# Nanobody variants against a Methanomicrobiales protein adenylyltransferase

Target, a protein adenylyltransferase from Methanomicrobiales: MAGTYKSIREEILEKLDANLPYIQQHFGIESIGIFGSVSRGEDTADSDIDVLISFSAGQATLSNLVNLGDYLEELFGRKVDLVTERALSSYIRQDVMSEVIRV

Starting nanobody, numbered sequentially along the chain: QVQLQESGGGLVQAGGSLRLSCAAAGRTDSIYTMGWFRQAPGKEREFVGTMSWGSGRAYYADSVKGRFIISRDNAKNTVYLQMNSLKPEDTAVYYCAALVLLPTDDEPKDYWGQGTQVTVSS

Predicted complex (target, then binder):
Amino acid sequence: MAGTYKSIREEILEKLDANLPYIQQHFGIESIGIFGSVSRGEDTADSDIDVLISFSAGQATLSNLVNLGDYLEELFGRKVDLVTERALSSYIRQDVMSEVIRV
Amino acid sequence: QVQLQESGGGLVQAGGSLRLSCAAAGRTDSIYTMGWFRQAPGKEREFVGTMSWGSGRAYYADSVKGRFIISRDNAKNTVYLQMNSLKPEDTAVYYCAALVLLPTDDEPKDYWGQGTQVTVSS
């Protein structure tokens, strides 16, 4: 098996775009995007998928957070690191915002 | 059917530490996850950290990693939030949350405490 890993960036973006209305409605999501190695096309087979979210007003709940994480991991077949935009530290915010790709 | 009681809030100087507690009572044998959220005046509620009840793994918001530690005492159905190196930006009402599956429900549901005020002065 001499396969060359190819970035999953486009696959992830296509899946997010296709499922966006469902994600927003069922998990109370205002915006969702990817950042990190996948957004830059630099991911490896071992990379987790960094996902940036913001909740719609009043929708930041434990069930929405946990259920969205489980949903995305099943959708992508990969580990997902959910990051909420409001909880980004000032130290990394500029870097994240400069590379995030939202759908 | 589940009641959450936060305690431990108060006024602390920047750089200081504070420990919050959240005790769960009632139908607590089906807790899946407990965690902490916070809300500063005029802002939306934001995630702070969670702990899976089965595995004991904790997950934290980026803004608190390395400073806040979630722990639990299963015998008391209590989750703790140890807050170190506090900053004025940590000033908020801190809410405990639990995700619980009751026998009569098809899926786990959220339960919330009343909140405890944390004020960090410079």

All structures and outcomes here are computed predictions, and real binding may differ.

## The binder surface around target Leu62

The binder is altered by swapping threonine 50 to methionine, alanine 97 to aspartate and proline 108 to aspartate. Its predicted grip on the target is greatly loosened. In the starting design, binder Thr50 and Ala97 both lie against target Leu62, while binder Pro108 makes no lasting contact. A charge beside that leucine may be costly, but the variant has no reliable modelled placement, so the cause is unclear. The starting design remains the baseline.

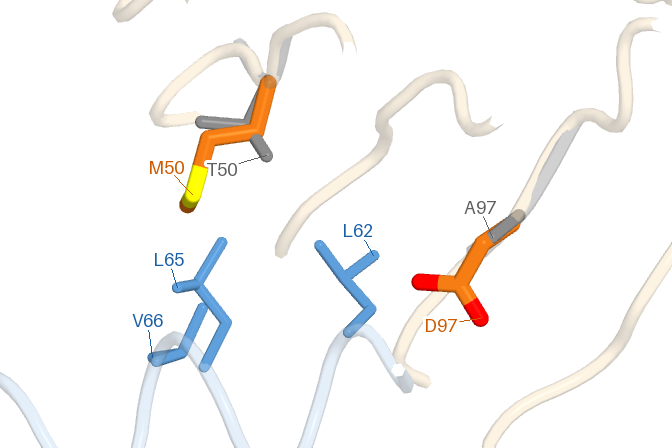
Threonine 50 to methionine and alanine 97 to aspartate, overlaid on the earlier pose, with old side chains gray, new ones orange and target Leu62, Leu65 and Val66 blue. Here and below, any dashes link polar atoms that lie close in one sampled model; the discussion ignores those that don't recur across predictions.

With glycine 35 to leucine, threonine 50 to arginine and aspartate 110 to isoleucine in place, the binder is predicted to fall far below the baseline. Binder Asp110 hydrogen-bonds to the backbone of target Leu62 and Ser63 and to the Ser63 side chain, which an isoleucine side chain cannot do. The other swaps add bulk and a charge near target Leu62. Any of these could explain why no convincing complex emerges.

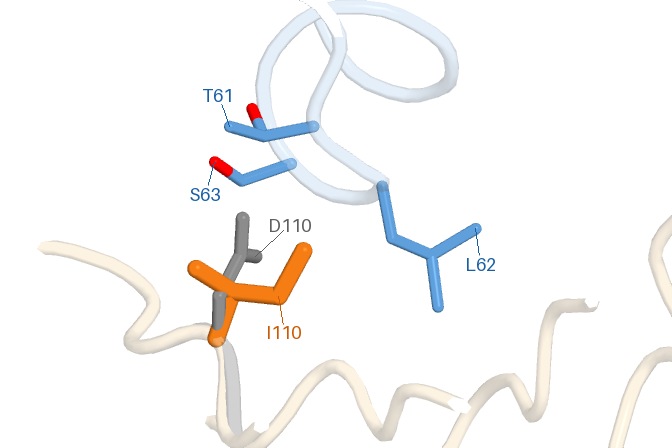
Aspartate 110 to isoleucine, overlaid on the earlier pose beside target Thr61, Leu62 and Ser63.

The serine 52 to phenylalanine, alanine 97 to aspartate variant falls far short of the baseline in predicted binding. Binder Ser52 has no regular partner to lose, whereas Ala97 touches target Leu62. Aspartate 97 is shared with the first variant, but the docking is uncertain and neither swap is isolated.

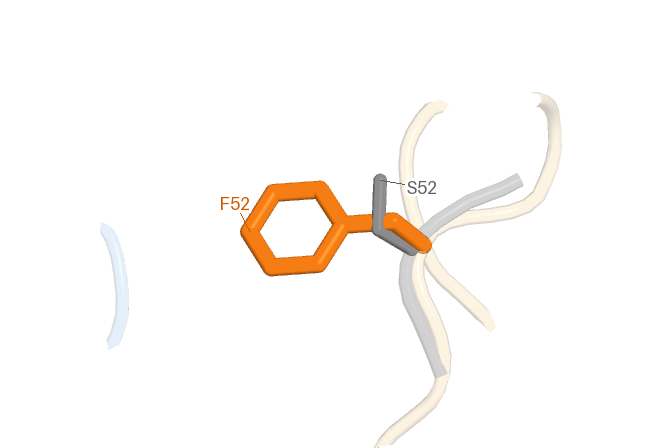
Serine 52 to phenylalanine, overlaid on the earlier pose, with no target residue near enough to draw.

Swapping tyrosine 32 to lysine, threonine 33 to alanine and threonine 50 to methionine tightens the binder's predicted grip. Binder Met50 in CDR2 keeps the contact with target Leu62 and also reaches Val66, one helical turn along. A long, flexible, nonpolar side chain suits this pair, and plausibly supplies the gain. In CDR1, Ala33 only grazes the leucine that Thr33 rested against, and position 32 has no lasting contact before or after. All three swaps enter the baseline.

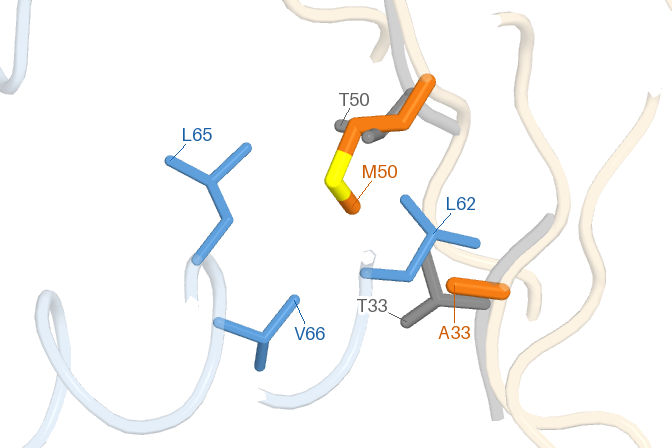
Threonine 50 to methionine and threonine 33 to alanine, with target Leu62, Leu65 and Val66.

## CDR3 and the start of the target helix

With alanine 33 to methionine, leucine 99 to phenylalanine and aspartate 110 to leucine, the binder is expected to underperform the baseline badly. Binder Leu99 fits against target Leu62, Ser63 and Val66, where a rigid ring may be too large. Leucine at 110 also removes the hydrogen-bonding carboxylate. The variant finds no dependable binding position, so both explanations are inferences.

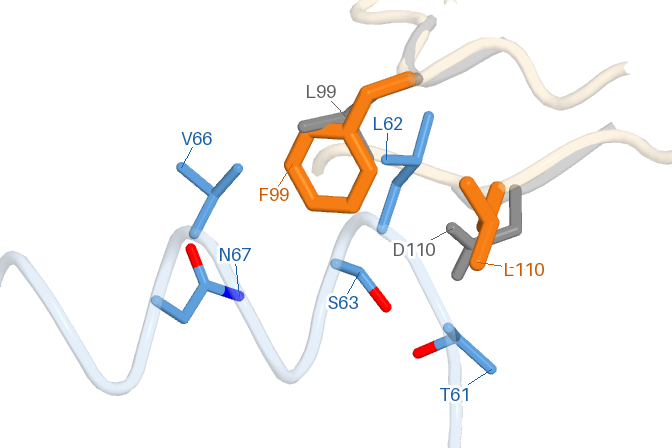
Leucine 99 to phenylalanine and aspartate 110 to leucine, overlaid on the earlier pose near target Leu62, Ser63 and Val66.

The variant carrying methionine 34 to leucine, leucine 99 to proline and aspartate 110 to asparagine trails the baseline widely in computed binding. Its placement is unresolved. Binder Met34 only brushes target Leu62, and asparagine can still form hydrogen bonds. Proline is therefore a reasonable suspect, since it removes the reach of Leu99 and constrains the CDR3 backbone.

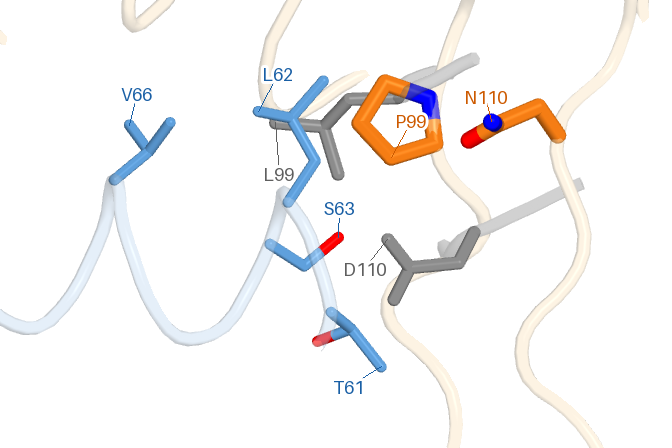
Leucine 99 to proline and aspartate 110 to asparagine, with target Thr61, Leu62, Ser63 and Val66.

The binder is altered by swapping alanine 98 to serine and aspartate 110 to lysine. Its modelled hold weakens sharply, leaving no trustworthy complex. Binder Ala98 has little contact to lose, but Asp110 faces the start of a target helix. Exposed backbone NH groups at such sites generally welcome a carboxylate, so a long, positive lysine is probably a poor match.

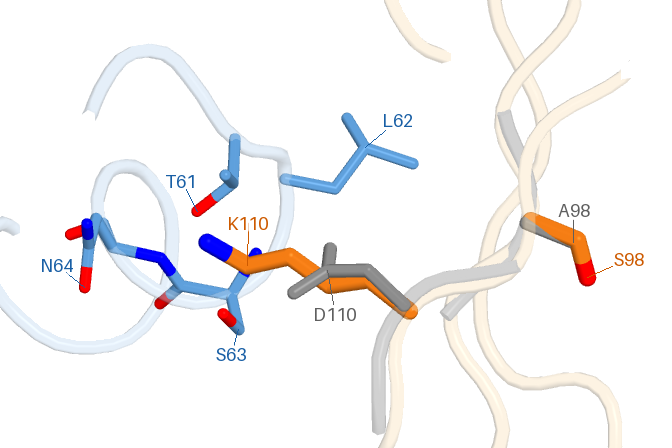
Aspartate 110 to lysine and alanine 98 to serine, overlaid on the earlier pose by target Thr61 through Asn64.

With alanine 97 to tyrosine and aspartate 110 to leucine in place, predicted binding drops far below the baseline. No clear docking remains to inspect. Tyrosine may crowd target Leu62 where a methyl group fitted, while leucine again cannot supply the hydrogen bonds of binder Asp110.

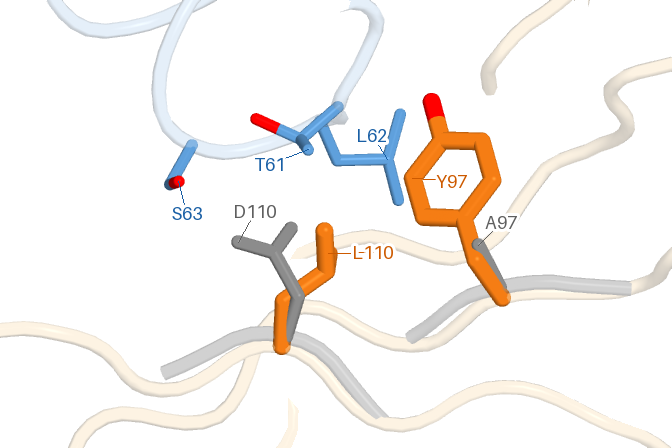
Aspartate 110 to leucine and alanine 97 to tyrosine, overlaid on the earlier pose by target Thr61, Leu62 and Ser63.

## The hydrophobic face from target Leu62 to Val66

The serine 52 to phenylalanine, tyrosine 59 to proline variant outperforms the baseline in predicted binding. Binder Phe52 now rests on target Val66, a nonpolar contact that serine did not make. Binder Tyr59 bonded to the backbone of target Leu82 in the starting design, but has no stable partner in the baseline, and neither does Pro59. The ring is the likelier contributor, although it appeared earlier in a poor variant with different neighbors. Both swaps are carried forward.

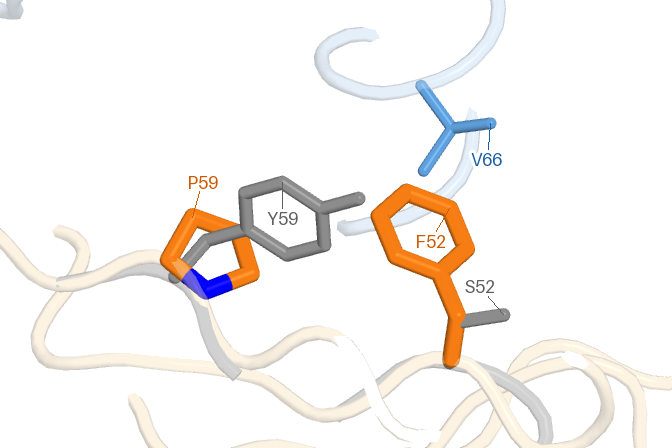
Serine 52 to phenylalanine and tyrosine 59 to proline, with target Val66.

Swapping alanine 97 to glycine and alanine 98 to aspartate greatly loosens the predicted grip. Glycine removes the methyl group that meets target Leu62. Aspartate puts a charge at a position that hardly reaches the target and might disturb the base of CDR3. The modelled placement is too uncertain to separate these effects.

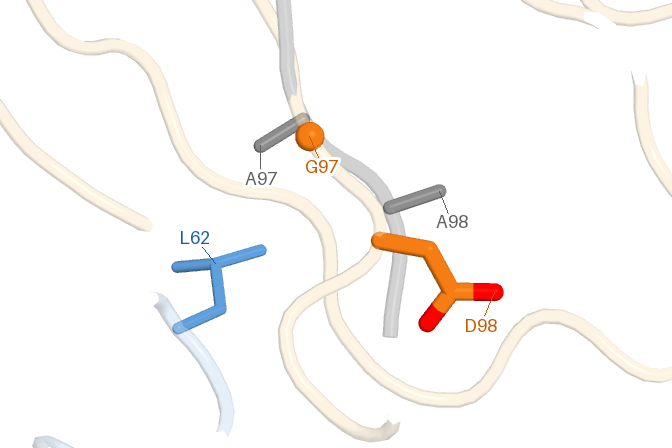
Alanine 97 to glycine and alanine 98 to aspartate, overlaid on the earlier pose beside target Leu62.

With methionine 34 to tryptophan, methionine 50 to phenylalanine and proline 108 to leucine, the binder is predicted to underperform the baseline. Binder Phe50 touches target Leu65 as well as Leu62 and Val66. Binder Trp34 skims target Leu62 as methionine did, and Leu108 just reaches target Asn67. These contacts do not explain the decline: touching more residues need not improve a design.

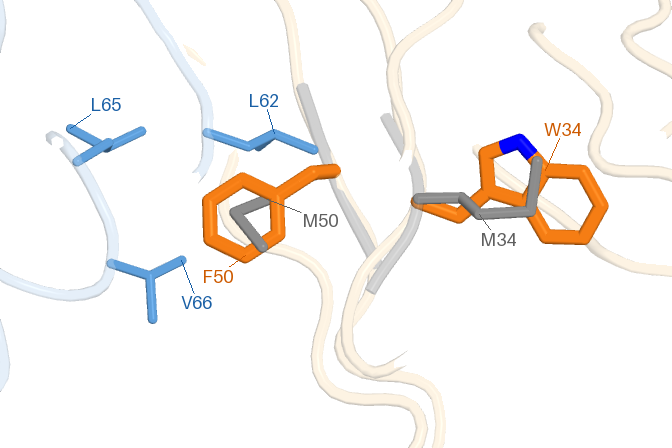
Methionine 50 to phenylalanine and methionine 34 to tryptophan, with target Leu62, Leu65 and Val66.

The variant with alanine 33 to leucine, methionine 50 to tryptophan and alanine 97 to phenylalanine lags far behind the baseline in expected binding. All three binder positions border target Leu62. Enlarging them together probably overfills the space around it, consistent with the lack of a well-defined complex.

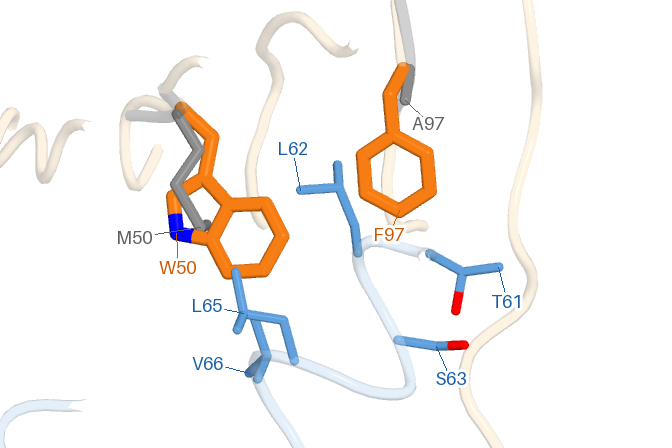
Methionine 50 to tryptophan and alanine 97 to phenylalanine, overlaid on the earlier pose near target Leu62, Leu65 and Val66.

## Backbone and side chains along the target helix

The binder is altered by swapping alanine 58 to threonine, alanine 97 to aspartate and proline 108 to aspartate. Its predicted grip tightens, and this variant becomes the baseline. Binder Asp97 still lies against target Leu62 and adds a hydrogen bond to its backbone, while binder Asp108 gains one to target Asn67. Position 58 remains without a regular partner. Binder Asp110 loses its bond to the target Ser63 side chain but keeps its backbone bonds.

The new polar contacts seem to outweigh that loss. Yet the first variant also held Met50, Asp97 and Asp108 and fared very poorly. The two differ only at binder positions 32, 33, 52, 58 and 59, so the aspartates apparently depend on their surroundings.

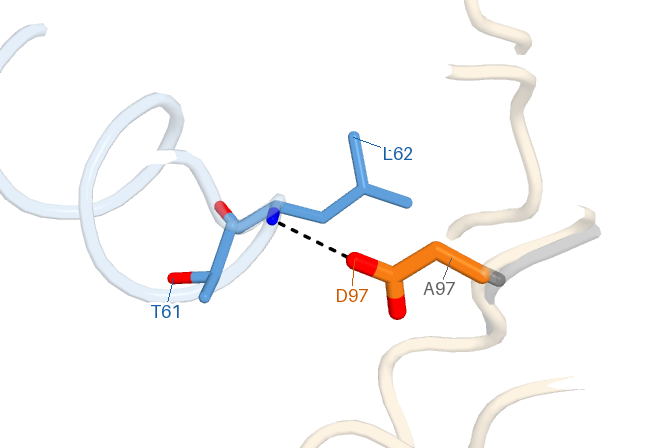
Alanine 97 to aspartate, with target Thr61 and Leu62.

With phenylalanine 52 to tyrosine and aspartate 97 to isoleucine in place, the binder is predicted to underperform the baseline by a wide margin. Binder Tyr52 still meets target Val66, and binder Ile97 touches target Leu62, as Asp110 now does too. The visible loss is the hydrogen bond from position 97 to the target backbone. Nonpolar contact seems unable to replace it, though the tyrosine hydroxyl may also carry a cost.

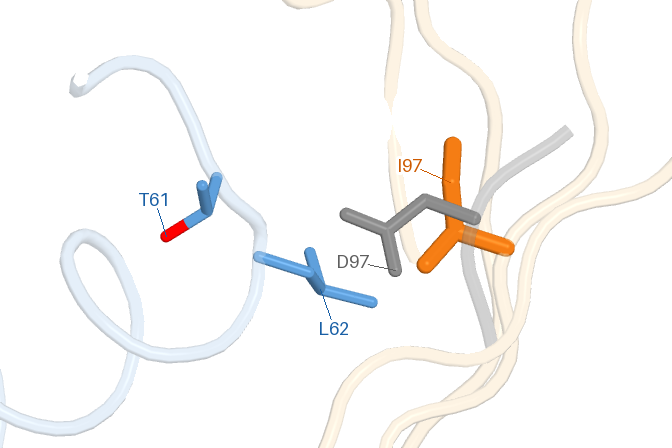
Aspartate 97 to isoleucine, with target Thr61 and Leu62.

The variant combining methionine 50 to leucine, phenylalanine 52 to methionine and aspartate 110 to asparagine falls short of the baseline in computed binding. Binder Leu50 keeps target Leu62 but no longer reaches Val66, which binder Met52 still touches. Binder Asn110 preserves the backbone hydrogen bonds without the charge, and binder Glu46 gains contact with target Arg86. Thinner coverage of the valine or the missing charge could account for the decline.

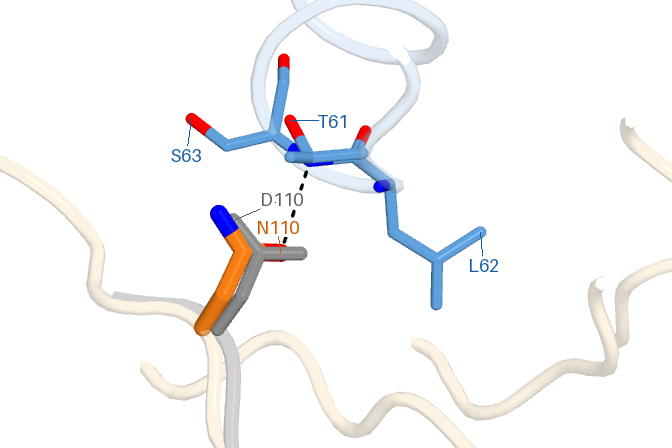
Aspartate 110 to asparagine, with target Thr61, Leu62 and Ser63.

Swapping alanine 33 to threonine, leucine 99 to methionine and aspartate 110 to tyrosine greatly weakens the modelled hold, and no credible bound arrangement remains. Binder Thr33 was accommodated in the starting design, and Met99 stays nonpolar. That points tentatively to Tyr110, a large ring where a short carboxylate met the target backbone.

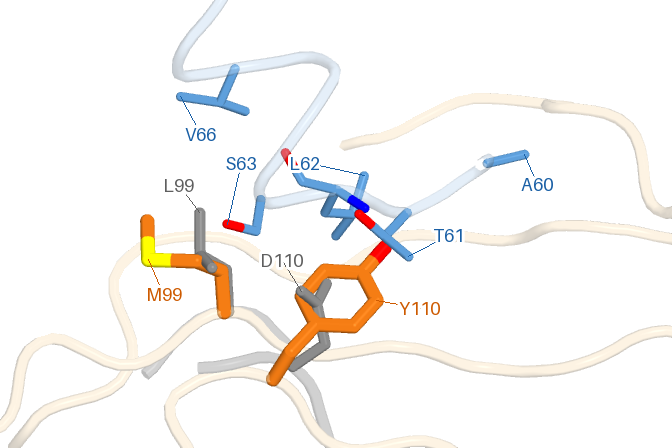
Aspartate 110 to tyrosine and leucine 99 to methionine, overlaid on the earlier pose near target Thr61, Leu62, Ser63 and Val66.

## The whole interface

The best design carries Lys32, Ala33, Met50, Phe52, Thr58, Pro59, Asp97 and Asp108. It is predicted to bind far better than the starting nanobody, and its interface is modelled with confidence.

Final sequence: QVQLQESGGGLVQAGGSLRLSCAAAGRTDSIKAMGWFRQAPGKEREFVGMMFWGSGRTPYADSVKGRFIISRDNAKNTVYLQMNSLKPEDTAVYYCDALVLLPTDDEDKDYWGQGTQVTVSS

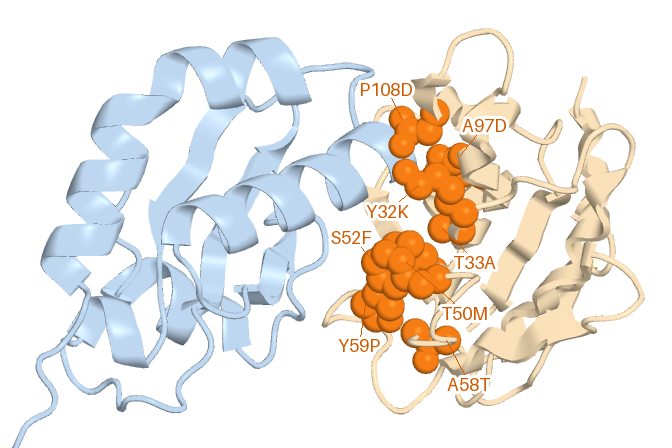
The final complex, with the target pale blue, the binder pale orange and side chains that differ from the start as orange spheres.

The predictions favor a binder that covers target Leu62 and Val66 with well-fitted nonpolar side chains: a flexible methionine at 50 spanning both, phenylalanine at 52 on the valine, and leucine at 99 touching both and target Ser63. Around this patch they favor short acidic side chains. Binder Asp97 and Asp110 bond to the backbone at the start of the helix, and Asp108 bonds to target Asn67.

The framework supplies the remaining contacts, which no swap tests directly. Binder Phe37, Phe47 and Trp112 lay aromatic rings against target Ala60, Thr61, Leu62 and Leu65. Binder Glu44 and Arg45 bond to the backbone of target Gly58 and Ala60, while binder Asp62 and Ser63 engage the target loop from Ala87 to Ser89.

The predictions disfavor variants that crowd target Leu62 with large rings at binder position 50 or 97, replace Leu99, or give up the aspartate at 110. Every swap here comes with others, so these preferences describe combinations, and a swap that fares poorly in one setting can belong to a better design in another.